User: How can a helical binder cover a sheet and loops where exposed aromatic rings sit among small polar side chains? The target is a small secreted protein from leotiomyceta, possibly one domain of it, and the minibinder has 94 residues.

Target: MQFSTTVLAILATAGTSFAAPAPVPDVAVSKMVSNAQWTIRDFKRQCANGSCSFTYAIDNGATVTGCAYSVAANGGKSADQTDYSNIKCGDYTIGSGWSGQFGPGNGFTTLSVVDSSRKIIYPSYSDATIANAGNGPVKPDQSYTPAQL

Starting binder: NLPVRMKKEDFEKLKEYVERLIEELKEFAEEKGVDEEVLENAIEMVLDVFEEAKEYKEEYFGDPDVSVDAFREQFKAFDIELQKIKFTFKLLNQ

Predicted structure:
């Protein structure tokens, strides 16, 4: 995929051939590097009273790390639309950006999840997918091949 | 008619984001003292994603077999790729 070429300085092979909610192409059909896939388990965002709580686990194939944090509304944005960075979850650092540029009902969140070895994944969730989960976690869980920075 | 307009709106929103993102990268680079060549490489990566978005738009904005929803999903994918460039640039140069 031409995106794989554009995204990586290492242009050739990496990435995910992935459809539905998370794009990114066909390098998942390619060989897995020796890195285990990382799975985001039980992603949940619950918003009330100007704040959103986030809970999920990061499963790197060897260790499962729990994450829980809250984000307040900020900068004229509701809490679910507020960008954040530098959230610590065990060995991982979490960042997030929300996009509403495609209009109401089409919002989505992209995370950066990086470990101390500078391996990274970019989970994404549409607002609609999160809403469909109601008070429960987003299912099914999603897996990503980490890239090395 | 309406589908074509909606597809073109999605393209224009991505273009606006590309322009804002380039300015954001320049501002960050100035604040952090990032080498000019490193900044130029990041901008080139952004422009490469946008070129792919232009090619996709040119091929499919008038194609009745590509729904507005399918077109939008592809443009969400372009947005995600742009956000990956932003996150990576800021992480490596902070």

Advisor: It has to bury greasy surface while leaving polar groups with partners. All structures and binding effects here are computed, with none measured.

User: What does F75M do?

Advisor: Binder Phe75, in helix 3, rests against target Phe102. The mutant comes out far ahead in the prediction and becomes the working design. Met75 keeps that contact in a shifted pose, while binder Lys13 reaches the same ring and binder Gln83 hydrogen-bonds to target Ser99. Flexible methionine may let the helix settle better than a rigid ring does.

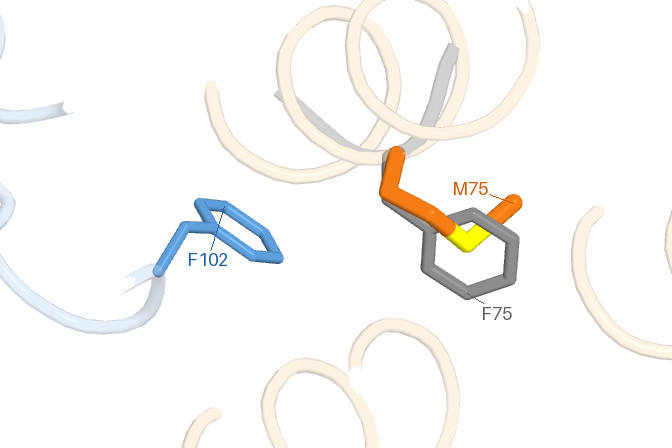
F75M beside target Phe102, with the old side chain gray, the new one orange and the target blue. Here and below, any dashes link polar atoms that lie close in one sampled model; the text goes by what most predictions agree on, which may be fewer bonds.

User: And Q83F?

Advisor: Binder Gln83, in helix 3, touches target Thr110 besides bonding to Ser99. Predicted affinity decreases sharply, so glutamine stays. The ring meets target Ser96, Gly97, Thr110 and Tyr122, but the pose moves and binder Phe87 loses target Ser96 and Thr110. Crowding probably contributes, along with the lost hydrogen bond.

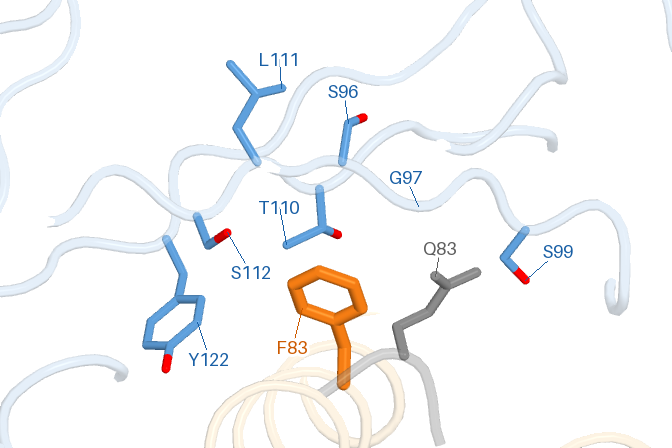
Q83F among target Ser96, Gly97, Ser99, Thr110 and Tyr122.

User: What about K86R?

Advisor: Binder Lys86, in helix 3, has no stable target partner. This mutant is predicted to bind more tightly, and the edit is carried forward. Arg86 forms a salt bridge with target Asp83, plausibly helped by its longer reach and broad charged tip. As the pose adjusts, binder Phe87 gains target Gly97, though binder Gln83 loses its bond to target Ser99.

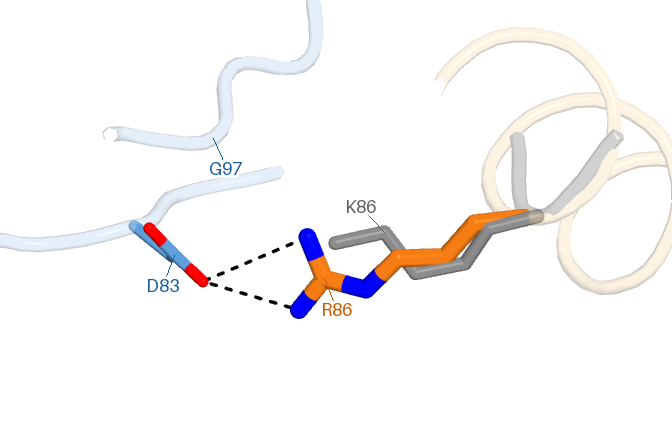
K86R with target Asp83 and Gly97.

User: How does F78W fare?

Advisor: Binder Phe78, in helix 3, makes no lasting target contact in the working design. Predicted affinity is about the same, and phenylalanine stays. Tryptophan finds no partner either, so its extra surface seems to go unused.

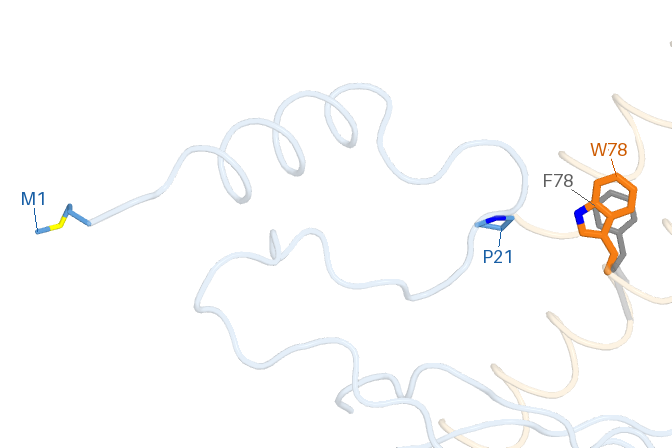
F78W with target Met1 and Pro21.

User: What happens with F87L?

Advisor: Binder Phe87, in helix 3, lies across target Ser96, Gly97, Thr110, Leu111, Ser112 and Tyr122. Predicted affinity increases, and the edit joins the working design. Leu87 keeps those partners except Gly97 and Tyr122. The pose shifts, binder Gln83 regains its bond to target Ser99, binder Lys76 hydrogen-bonds to target Asn106, and binder Thr88 meets target Leu149. A smaller side chain may seat the whole helix better on the sheet.

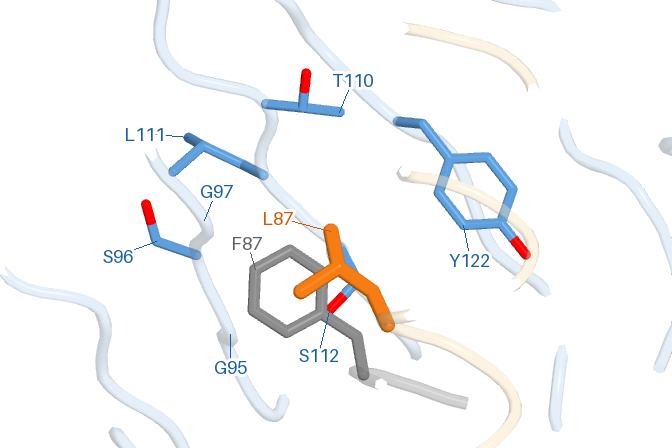
F87L against target Ser96, Gly97, Thr110, Leu111, Ser112 and Tyr122.

User: And R72H?

Advisor: Binder Arg72, in helix 3, leans on target Asn106. Predicted affinity holds level, so arginine remains. His72 touches both target Phe102 and Asn106, but binder Lys76 loses its hold on that asparagine, perhaps cancelling any gain.

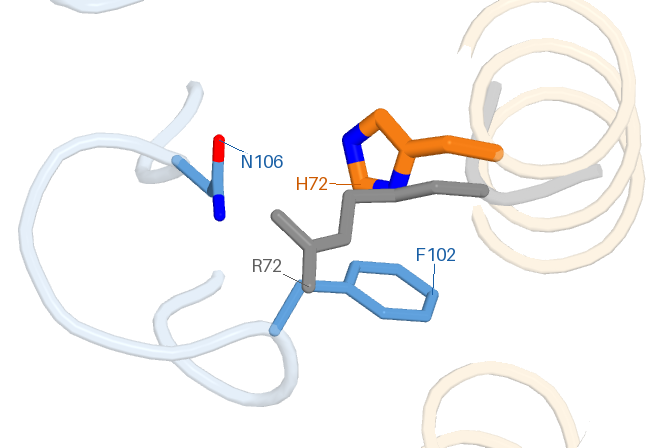
R72H beside target Phe102 and Asn106.

User: What does Y60K do?

Advisor: Binder Tyr60, in helix 2, lacks a consistent target contact. The mutant roughly ties in the prediction and is set aside. Although the pose moves, Lys60 is also unengaged, which probably explains the indifference.

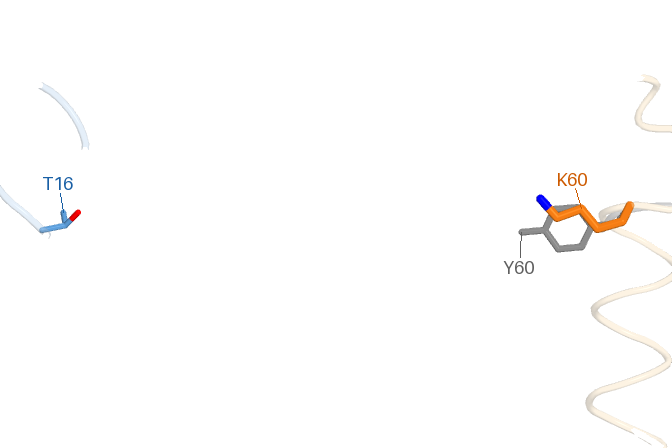
Y60K with target Thr16.

User: How about R72L?

Advisor: This again replaces the binder arginine lying against target Asn106. Predicted affinity is essentially unchanged, and the edit is dropped. Leu72 contacts target Phe102 instead in an altered pose, apparently an even trade.

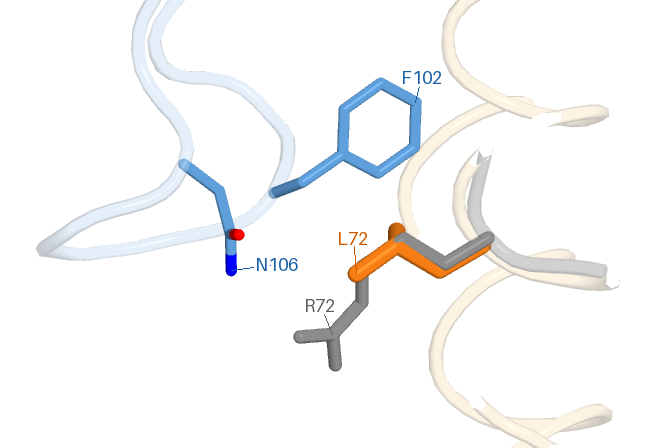
R72L beside target Phe102 and Asn106.

User: And Q74E?

Advisor: Binder Gln74, in helix 3, has no regular partner in the working design. The mutant comes out neither ahead nor behind in the prediction, so glutamine stays. Glu74 touches target Met1 and binder Ile85 meets target Leu11, but these contacts near the target's N-terminus seem to add little.

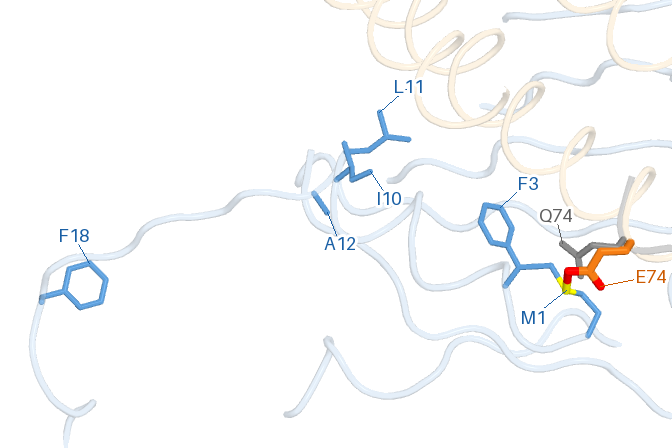
Q74E with target Met1, Phe3 and Leu11.

User: What about D79E?

Advisor: Binder Asp79, in helix 3, hydrogen-bonds to target Ser99 and Gln101 and sits against Phe102 and Phe108. Predicted affinity stays similar, and aspartate is retained. Glu79 touches the same residues but loses the bond to target Gln101. In the shifted pose, binder Arg20 supplies one, possibly compensating.

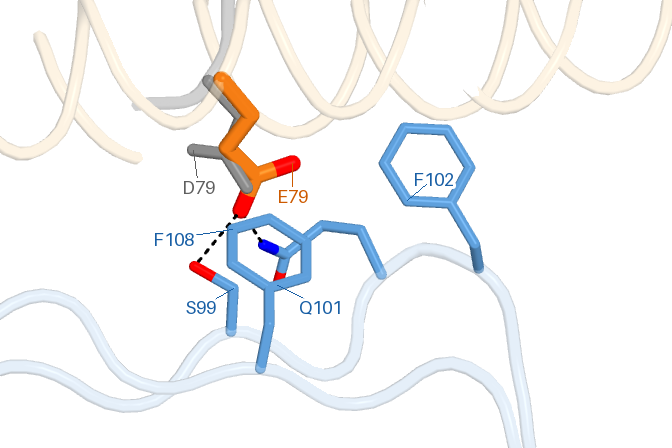
D79E among target Ser99, Gln101, Phe102 and Phe108.

User: How does D10M fare?

Advisor: Binder Asp10, in helix 1, only grazes target Phe102. The mutant is predicted to bind about as tightly and is not kept. Met10 is just as marginal, so it probably buries little. Binder Lys13 loses target Gln101 and Phe102, and binder Lys76 its bond to target Asn106, at no evident cost.

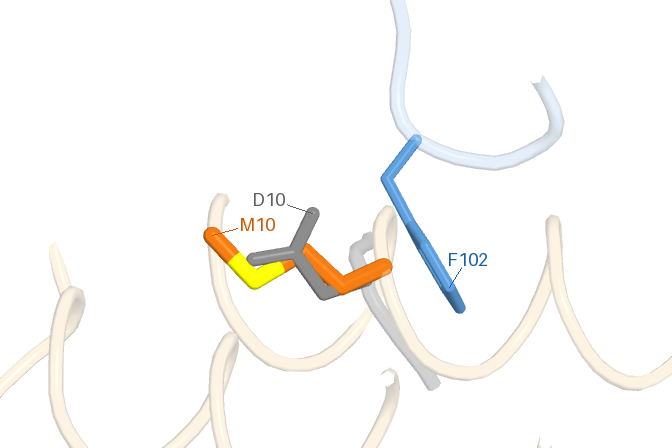
D10M near target Phe102.

User: And Y17F?

Advisor: Binder Tyr17, in helix 1, lies against target Gln101. Predicted affinity hardly moves, so tyrosine stays. Phe17 preserves the contact, suggesting that the hydroxyl is dispensable.

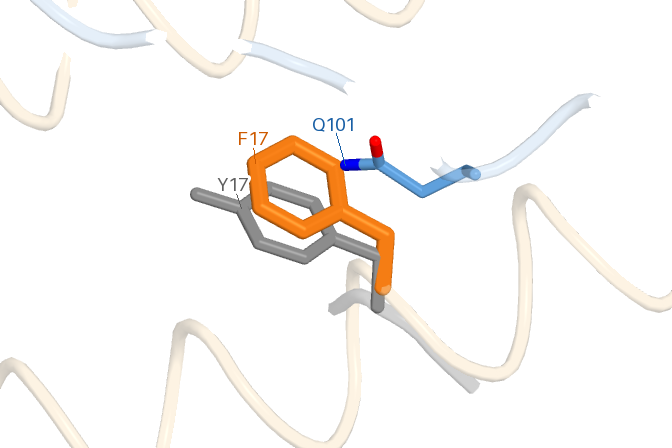
Y17F beside target Gln101.

User: What does R72T do?

Advisor: Binder Arg72 still contacts target Asn106. The prediction puts the mutant level with the working design, which stands. Thr72 scarcely reaches that asparagine. With histidine and leucine also tolerated, this position appears to contribute little that is specific.

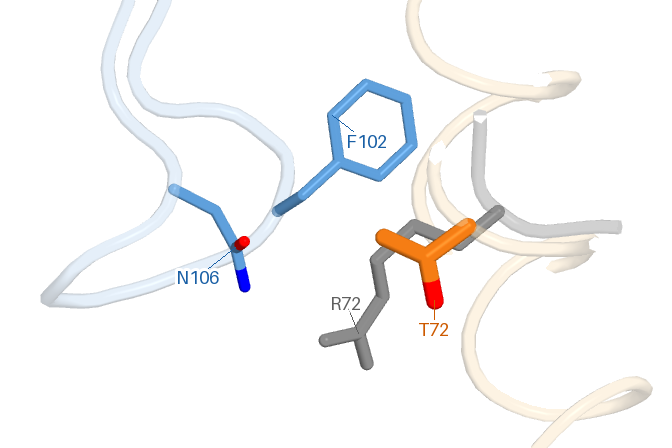
R72T with target Phe102 and Asn106.

User: How about K13R?

Advisor: Binder Lys13, in helix 1, touches target Gln101 and Phe102. Predicted affinity is comparable, and lysine remains. Arg13 keeps both contacts, so either long side chain seems adequate. A new hydrogen bond from binder Arg72 to target Asn106 brings no clear benefit.

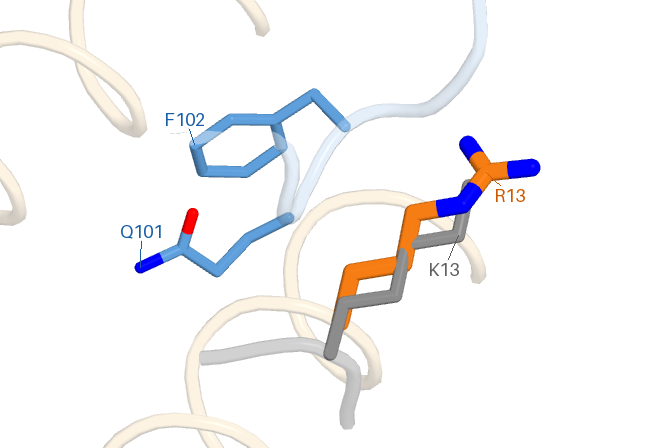
K13R beside target Gln101 and Phe102.

User: And Y17L?

Advisor: This removes the binder ring resting on target Gln101. There is no clear change in predicted affinity, so tyrosine is kept. Leu17 maintains the contact in a shifted pose, and binder Lys13 and Arg20 hydrogen-bond to that glutamine, the former through backbone. Losses elsewhere, including binder Lys76 against target Phe108, may offset these bonds.

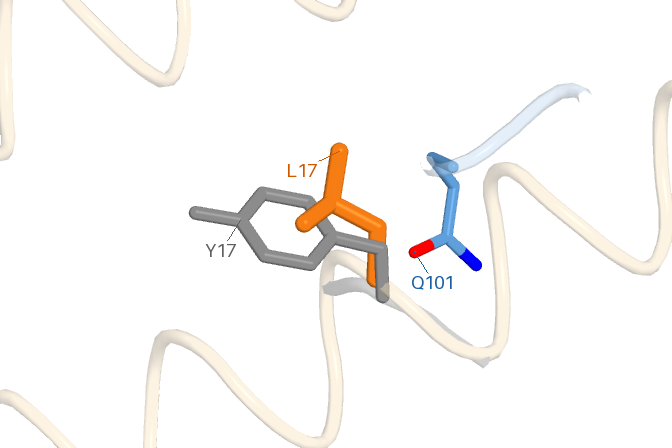
Y17L near target Gln101, with the old binder overlaid on the new pose.

User: What happens with E52D?

Advisor: Binder Glu52, in helix 2, has no persistent target contact in the working design. Predicted affinity remains much the same, and the edit is left out. The pose changes, but Asp52 is likewise unpartnered, so shortening the acid probably matters little.

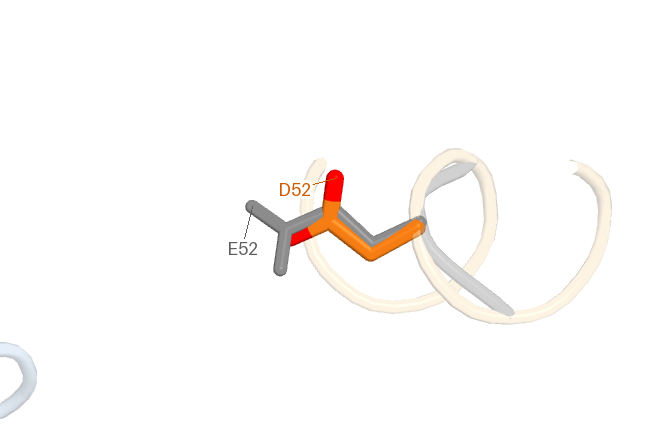
E52D with the old binder overlaid on the new pose and no target residue close enough to draw.

User: Which design ranks highest overall?

Advisor: The one carrying F75M, K86R and F87L. Its predicted affinity is far higher than the starting binder's, and its interface is modelled with confidence.

Sequence: NLPVRMKKEDFEKLKEYVERLIEELKEFAEEKGVDEEVLENAIEMVLDVFEEAKEYKEEYFGDPDVSVDAFREQMKAFDIELQKIRLTFKLLNQ

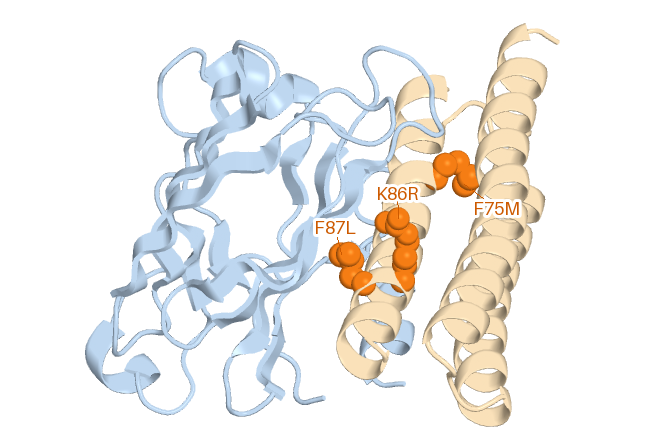
The final complex, with the target pale blue, the binder pale orange and the F75M, K86R and F87L side chains as orange spheres.

User: So what does this target want from a binder?

Advisor: The predictions favor an interface carried by binder helix 3, with nonaromatic hydrophobic side chains at two places: Met75 against target Phe102, and Leu87 over target Ser96 and Thr110 to Ser112. They also favor binder Arg86 paired with target Asp83, and polar Gln83 facing target Ser99. Either acid serves at binder position 79, beside target Ser99 and Gln101. Binder Lys76 and Thr88 add modelled hydrogen bonds to target Asn106 and Tyr122, though no mutant tests them directly.

The predictions argue against phenylalanine at binder positions 75, 83 and 87, even where it touches more of the target. The edits tried at binder positions 10, 13, 17, 52, 60, 72, 74 and 78 leave predicted affinity about level, so the fit of the central helix appears to matter more than extra contacts around it.